The target here is CRISPR-associated endoribonuclease Cas2 2, and the binder is a nanobody, a single antibody domain that grips mainly with three loops, CDR1 to CDR3. Binding labels here come from how good the interface looks in predicted structures; both are computed, and nothing is measured. Residues are numbered sequentially along each chain.

Target sequence: MVRLVITYDIRKDKIRNKLFRLLERYGAWKQYSVFELEINPVHKVELFHSIADLIEDTDRVRIYDLCERCQGKITELGEVSPDKMQVVI
Starting nanobody: QVQLVESGGGLVQPGGSLRLSCAASGFTLSNYKNAWFRQAPGKEREGVSWLLKSNGFTTYVDSVKDRFTISRHNANNTVYLQMNMLKPEDTAIYYCAAVDRSVVSPKAPAYQYWGQGTQVTVSS

Predicted complex (target, then binder):
């Protein structure tokens, strides 16, 4: 399993909503345009293929792999993000 | 006739580099998703890198990320795999493949067009 932080900047509302619903199947919404998810390597490749099919050339998606050591170092300030991460197998 | 032809394989020492080429005829590679697969002796054919959009959206399995780079040169209708920091576990027959853009699956059974493969051997 790997833990991902996915951030995005999507121009069209329709595409952004589709990406939001796709990412909801894999993990937890944390804040505007930010998801965290735990995923096995096979589903990771499938997710990346699905994201590629949704977005346009001018859209931006940045994906960070969090190492196990880094996962325990996340700090939240202000309002605490909702929901525990869901695992997709 | 649709054809994919791989070249550039060979014997290389650990830590070395190779560049694989896949020339296409009978269709335009940029209209398709392009991928490299590999098959080691006694193992299933596995995807290693994919070029998913005409603008160069690429993805890799973790085991080759940052070592392998897929690219496409549209003028010569050729896709490449630059392989750096090669390891013995990279030893395999490497296959070029293509599939219609409507297909989302990254897996070998979903791919429509295949080359015959080129052997890469990483050994001292």
């Amino acid at each position: 399993m790997v833990r991902l932080v996915i951030t995005y900047d999507i121009r069209k509302d329709k595409i952004r909503n589709k990406l939001f619903r796709l990412l909801e199947r894999y993990g937890a919404w944390k804040q505007y345009s930010v998801f965290e998810l735990e995923i096995n390597p096979v589903h990771k490749v499938e997710l990346f293929h699905s994201i590629a099919d949704l977005i346009e050339d001018t859209d931006r998606v940045r994906i960070y792999d969090l190492c196990e050591r880094c996962q325990g170092k996340i700090t939240e300030l202000g309002e605490v993000s909702p929901d525990k991460m869901q695992v997709v197998i | 006739q649709v054809q994919l032809v791989e070249s550039g394989g060979g014997l290389v020492q650990p830590g070395g580099s190779l560049r694989l080429s896949c020339a296409a005829s009978g269709f335009t590679l940029s209209n398709y998703k392009n991928a490299w697969f590999r098959q080691a002796p006694g193992k299933e054919r596995e995807g290693v890198s994919w070029l998913l959009k005409s603008n160069g959206f690429t993805t890799y399995v973790d085991s080759v990320k940052d070592r392998f780079t897929i690219s496409r040169h549209n003028a010569n209708n050729t896709v490449y795999l630059q392989m750096n920091m090669l390891k013995p576990e990279d030893t395999a027959i490497y296959y070029c493949a293509a599939v219609d853009r409507s297909v989302v699956s990254p897996k070998a059974p979903a791919y429509q067009y295949w080359g015959q493969g080129t052997q890469v051997t990483v050994s001292s």

The starting design sits over a target helix running from about Val42 to Asp53, and over the loop after it, Ile55 to Asp57. CDR2 does much of the covering: Trp50 lies against the target's Val45 and His49, Leu52 against His49 and Ala52, Phe57 against Ala52 and Ile55, and Thr59 against Phe48. Lys53 hydrogen-bonds to the backbone of Ala52 and Ile55, and Asn55 to Asp57. Charge pairs surround this patch: binder Lys33 with target Asp53, Asp62 with Lys44, and Lys107 with Glu46. Asp62 also sits near the target's Asp65, a like charge. From CDR3, Val104 meets His49, and Pro106 nestles among Val45, Glu46 and His49. This is the first parent sequence; each mutant below is compared with the parent of its moment.

What happens if the large CDR2 aromatic at the helix becomes a smaller, more polar ring, W50H? In the parent, Trp50 covers the target's Val45 and His49. The mutant is predicted to be strongly damaging, and the parent stays. The model gives no reliable placement for His50, so its contacts can't be read. A likely reason is that histidine offers less greasy surface to Val45.

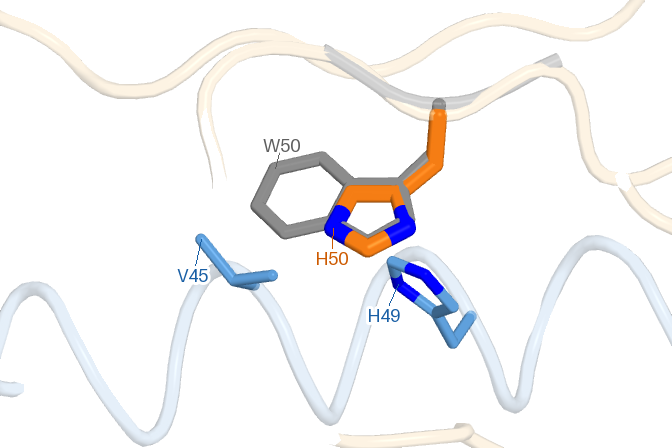
Close-up of W50H, with the mutant laid onto the parent's pose: old side chain gray, new one orange, and target residues Val45 and His49 blue. In every panel, a dashed line is a polar contact in that particular model; some don't hold up in repeat predictions, and the text doesn't count them.

Does CDR1 need its charge? The swap is K33T, and Lys33 forms a salt bridge with the target's Asp53. Predicted affinity is far lower, so the swap is dropped. The mutant's pose is too uncertain to interpret, but threonine carries no positive charge to pair with Asp53, which probably matters.

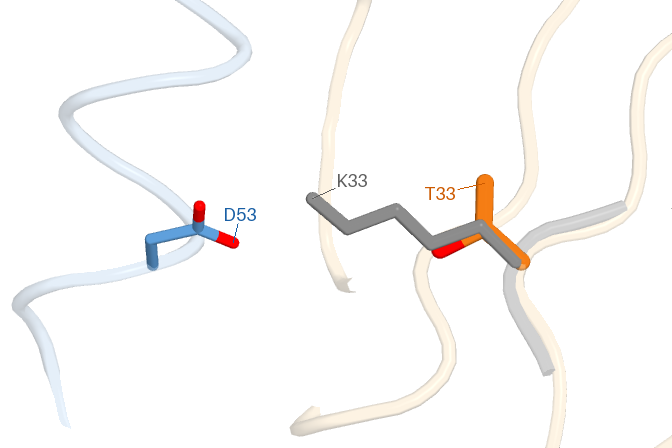
Close-up of K33T, with the mutant laid onto the parent's pose, beside target residue Asp53.

What does a polar group do in CDR3 where a greasy one sits, in V104T? Val104 rests against the target's His49. This mutant is predicted to be advantageous, and V104T joins the parent sequence. Thr104 keeps the His49 contact, and now also touches Asp53 and hydrogen-bonds to it. Valine's side chain cannot make that bond, which may explain the gain.

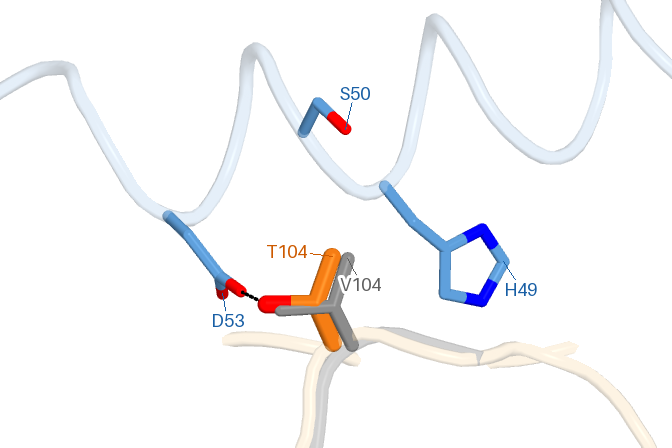
Close-up of V104T, with target residues His49, Ser50 and Asp53.

Can the middle of CDR2 hold a ring, as in L52F? Leu52 lies on the target's His49 and Ala52. The swap is predicted to be damaging, and the parent is unchanged. Phe52 reaches the same two residues, but its neighbors suffer: Lys53 loses its packing against Ala52, and Thr104 loses both its contact with His49 and its hydrogen bond to Asp53. The bulkier ring may be crowding them.

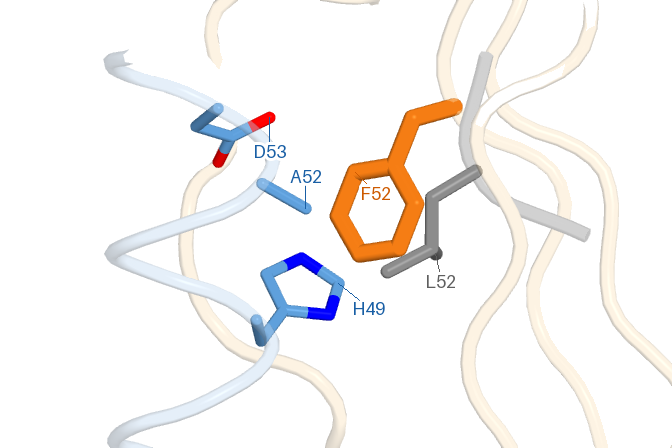
Close-up of L52F, with target residues His49, Ala52 and Asp53.

Does it matter which positive residue stands at CDR3 position 101, if R101K trades one for the other? Arg101 only grazes the target's Asp53. Predicted affinity is about the same: the swap is tolerated but not adopted. Lys101 grazes Asp53 just as lightly. With charge kept and little contact at stake, a small effect is unsurprising.

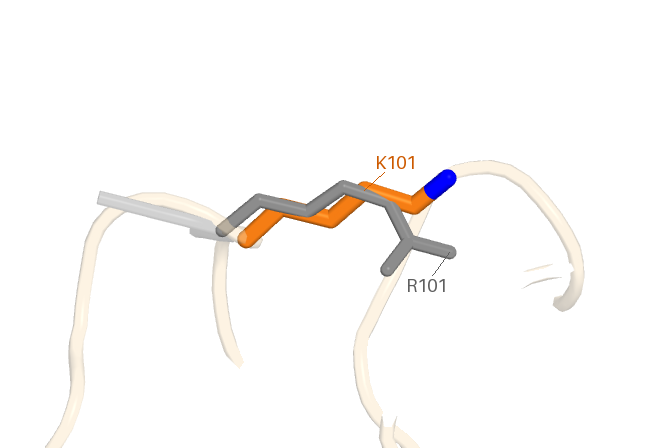
Close-up of R101K in CDR3, with no target residue close enough to be drawn.

What if the CDR3 proline gives way to a larger, flexible greasy residue, P106L? Pro106 contacts the target's Val45, Glu46 and His49. The mutant is predicted to be very harmful, and the parent stays. No dependable pose emerges for Leu106, so there are no new contacts to compare. Leucine is greasy too, so losing greasiness can't be the cause; its different size and flexibility may be.

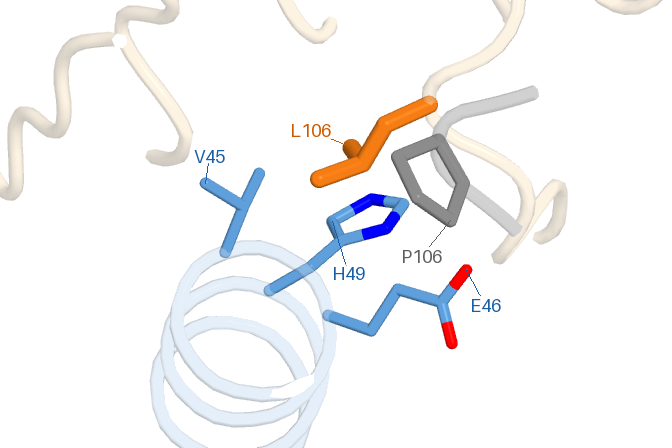
Close-up of P106L, with target residues Val45, Glu46 and His49.

Is there room for the largest side chain at position 52, in L52W? Leu52 still covers the target's His49 and Ala52 in the parent. Predicted affinity drops sharply, and the swap is discarded. The model cannot settle on how Trp52 would sit. Sheer size is a plausible culprit, in line with the phenylalanine mutant.

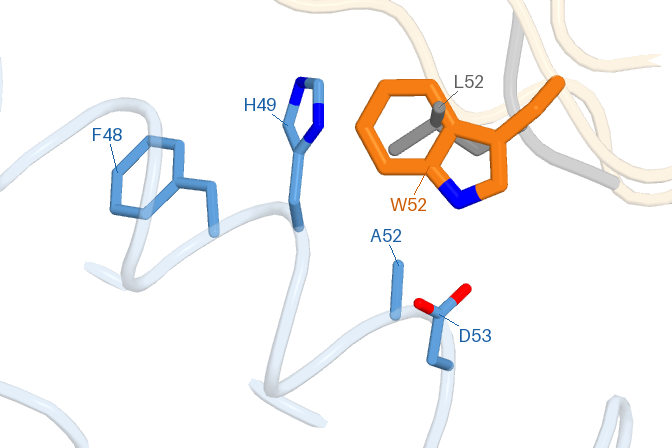
Close-up of L52W, with target residues Phe48, His49, Ala52 and Asp53.

And if position 52 becomes polar at similar size, L52N? The leucine being replaced makes greasy contact with Ala52 and lies on His49. Asparagine is predicted to be strongly damaging here, so leucine remains. Yet Asn52 looks busy: it still touches both residues, and it hydrogen-bonds to His49, to that residue's backbone and to Asp53. Nearby, Lys53 shifts from Ala52 toward Asp53, Phe57 gains Glu56, and Thr104 loses its packing on His49. The contact list alone doesn't explain so large a fall; the cost of burying a polar group is one possibility.

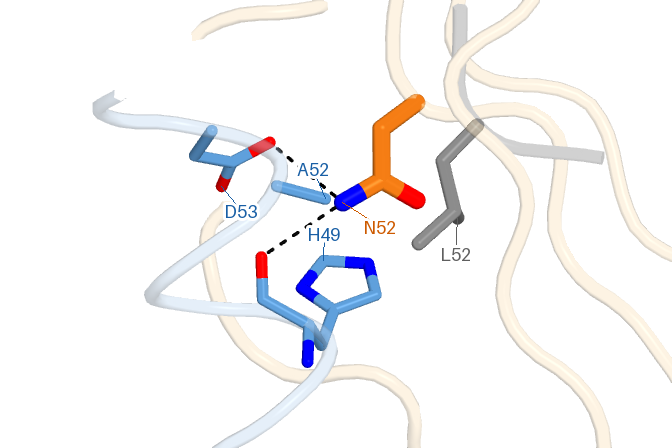
Close-up of L52N, with target residues His49, Ala52 and Asp53.

Could a greasy side chain of similar length serve in CDR1, as in K33L? Lys33 holds its salt bridge with the target's Asp53. The mutant is predicted to be highly damaging, and lysine stays. Again the predicted pose is not trustworthy enough to read. Leucine, like threonine before it, cannot answer Asp53's negative charge.

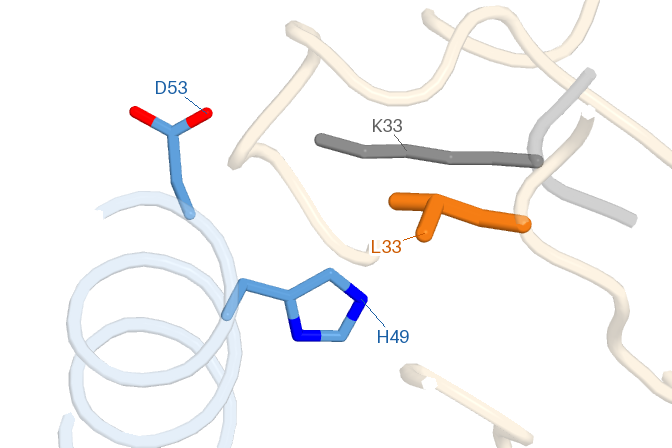
Close-up of K33L, with target residues His49 and Asp53.

Does proline's spot in CDR3 accept a small polar residue, P106T? Pro106 touches the target's Val45, Glu46 and His49. Predicted affinity is lower, and the parent is kept. Thr106 holds on to Glu46 and His49 but lets go of Val45, and Thr104 loses its contacts with His49 and Asp53. There are gains as well: Lys53 pairs with Asp57, Lys65 pairs with Asp65, and Asp62 moves away from Asp65 to touch Pro41. Those new contacts evidently don't compensate in the prediction, perhaps because greasy cover over Val45 is gone.

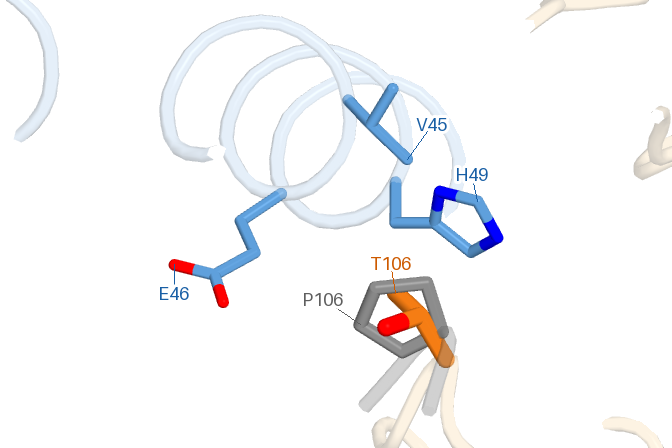
Close-up of P106T, with target residues Val45, Glu46 and His49.

What becomes of a charge pair at the edge of CDR3 when lysine turns into histidine, K107H? Lys107 forms a salt bridge with the target's Glu46. This swap is predicted to be helpful and enters the parent sequence. His107 hydrogen-bonds to Glu46 and also lies against it. A ring that can do both may suit this spot better than a long, flexible chain.

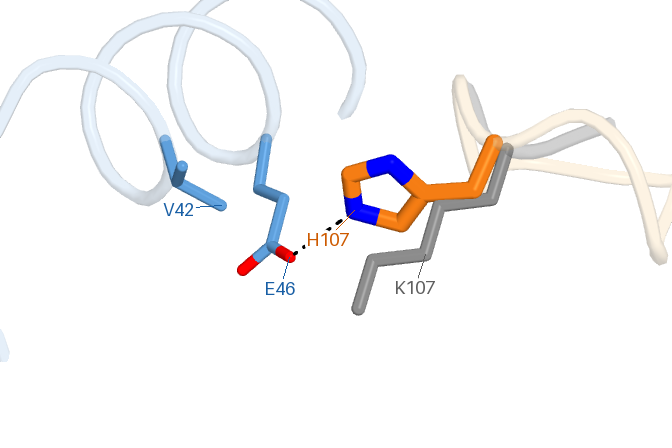
Close-up of K107H, with target residues Val42 and Glu46.

Does stiffening CDR2 with S54P change anything? Ser54 has no steady contact with the target. The mutant is predicted to be harmless, neither better nor worse, and serine stays. Pro54 makes no steady contact either, though Phe57 picks up Ile55. A residue facing away from the target plausibly has little direct influence.

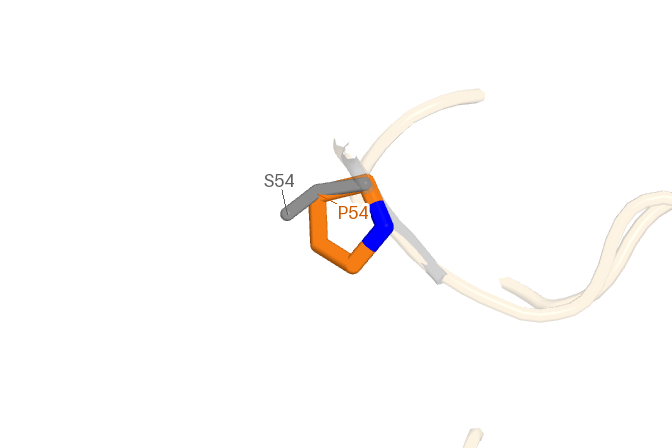
Close-up of S54P in CDR2, with no target residue close enough to be drawn.

What if the far end of CDR2 turns greasy, through T59I? In the current parent, Thr59 only brushes the target's Phe48 and His49. Predicted affinity is higher, and T59I is carried forward. Ile59 settles firmly against both residues, while Phe57 gains contacts with Ile55 and Asp57. Lys53 gives up its packing on Ala52, and Thr104 its touch on Ser50. Isoleucine's larger greasy surface is a natural match for Phe48.

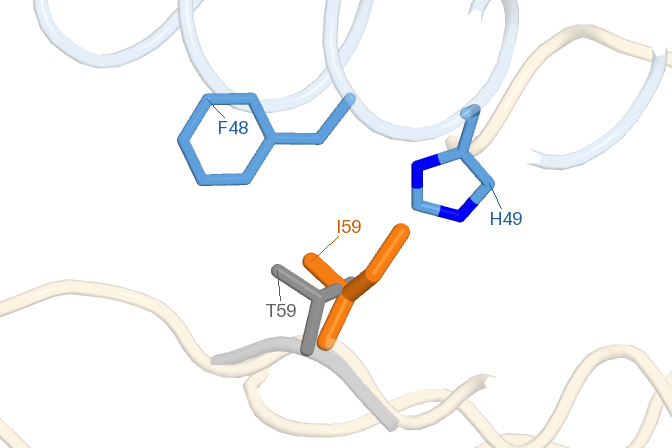
Close-up of T59I, with target residues Phe48 and His49.

Would a positive charge do well near the target's acidic loop, in F57K? Phe57 lies across Ala52, Ile55 and Asp57. The swap is predicted to be damaging, so the parent holds. Lys57 still touches Ala52 and Ile55 and hydrogen-bonds to the backbone of Ile55, but it forms no salt bridge with Asp57, and Thr104 loses its contacts with His49 and Asp53. Lysine's charge probably fits poorly beside greasy Ala52 and Ile55.

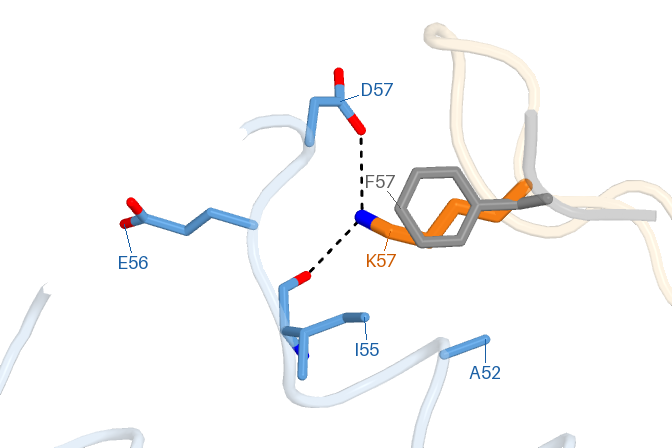
Close-up of F57K, with target residues Ala52, Ile55, Glu56 and Asp57.

Is it the ring at position 57 that counts, or just greasiness? F57L tests this, with Phe57 spanning Ala52, Ile55 and Asp57 as before. The mutant is predicted to be tolerated, with affinity about level, and phenylalanine remains. Leu57 keeps only Ala52, while Thr104 regains Ser50. Staying greasy may be what makes this exchange mild.

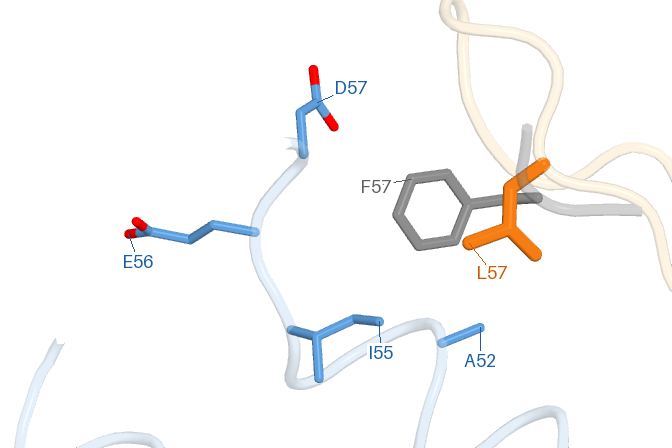
Close-up of F57L, with target residues Ala52, Ile55, Glu56 and Asp57.

Does the threonine in CDR3 still earn its place if T104V restores the original valine? Thr104 rests on the target's His49 and hydrogen-bonds to Asp53. Predicted affinity hardly moves, and threonine stays. Val104 makes only glancing contact with His49, Ser50 and Asp53. So the hydrogen bond seems to count for less in this parent than it did when threonine first came in; the contacts don't show why.

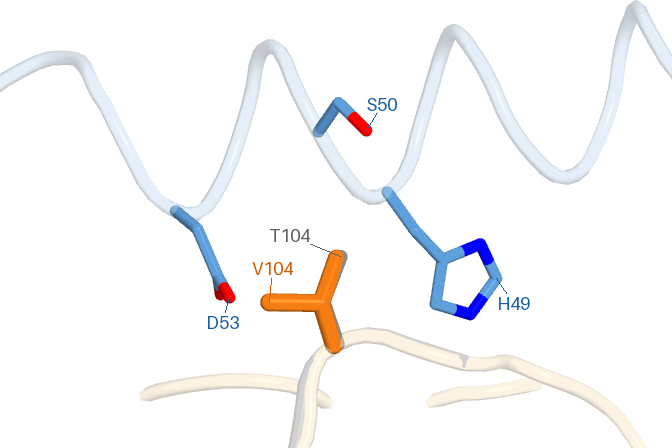
Close-up of T104V, with target residues His49, Ser50 and Asp53.

What is left if position 59 loses its side chain altogether, in I59G? Ile59 sits against the target's Phe48 and His49. The swap is predicted to be severely harmful, and isoleucine stays. Gly59 just skims Phe48, Phe57 loses Asp57, and Thr104 loses its packing on His49. With no side chain, glycine has almost nothing to cover Phe48 with.

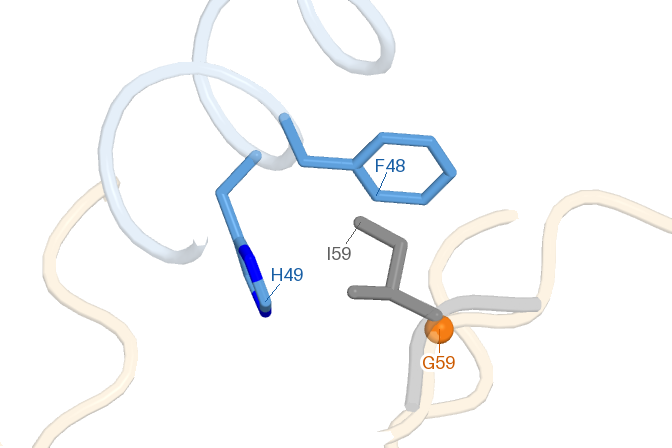
Close-up of I59G, with target residues Phe48 and His49.

The best design overall is therefore the starting nanobody with V104T, K107H and T59I, and its predicted affinity is far higher than the start's.

Final nanobody: QVQLVESGGGLVQPGGSLRLSCAASGFTLSNYKNAWFRQAPGKEREGVSWLLKSNGFTIYVDSVKDRFTISRHNANNTVYLQMNMLKPEDTAIYYCAAVDRSVTSPHAPAYQYWGQGTQVTVSS

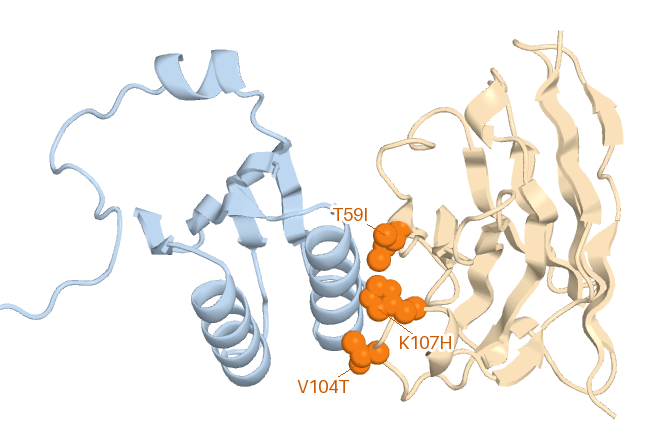
The whole final complex, with the target pale blue, the binder pale orange, and the side chains that differ from the start shown as orange spheres.

What does this target want from a binder? The predictions favor a greasy CDR2 face against the helix, edged by well-placed charged and polar groups. Position 50 favors tryptophan over histidine, the one alternative tried. Position 52 wants leucine: larger rings and polar asparagine are all predicted to hurt. Position 57 accepts phenylalanine or leucine but not lysine, and position 59 rewards a greasy side chain that fills the space by Phe48, with glycine the one to avoid.

Around that core, position 33 needs its positive charge facing Asp53, since neither a polar nor a greasy substitute holds up. Position 106 favors proline over leucine and threonine. Position 107 does well with histidine beside Glu46. At 104, threonine helps in one parent and merely matches valine in a later one, so its advantage is uncertain. Positions 54 and 101, with little or no target contact, tolerate the single swap tried at each. One caution runs through it all: extra hydrogen bonds don't guarantee a better prediction, as asparagine at 52 shows.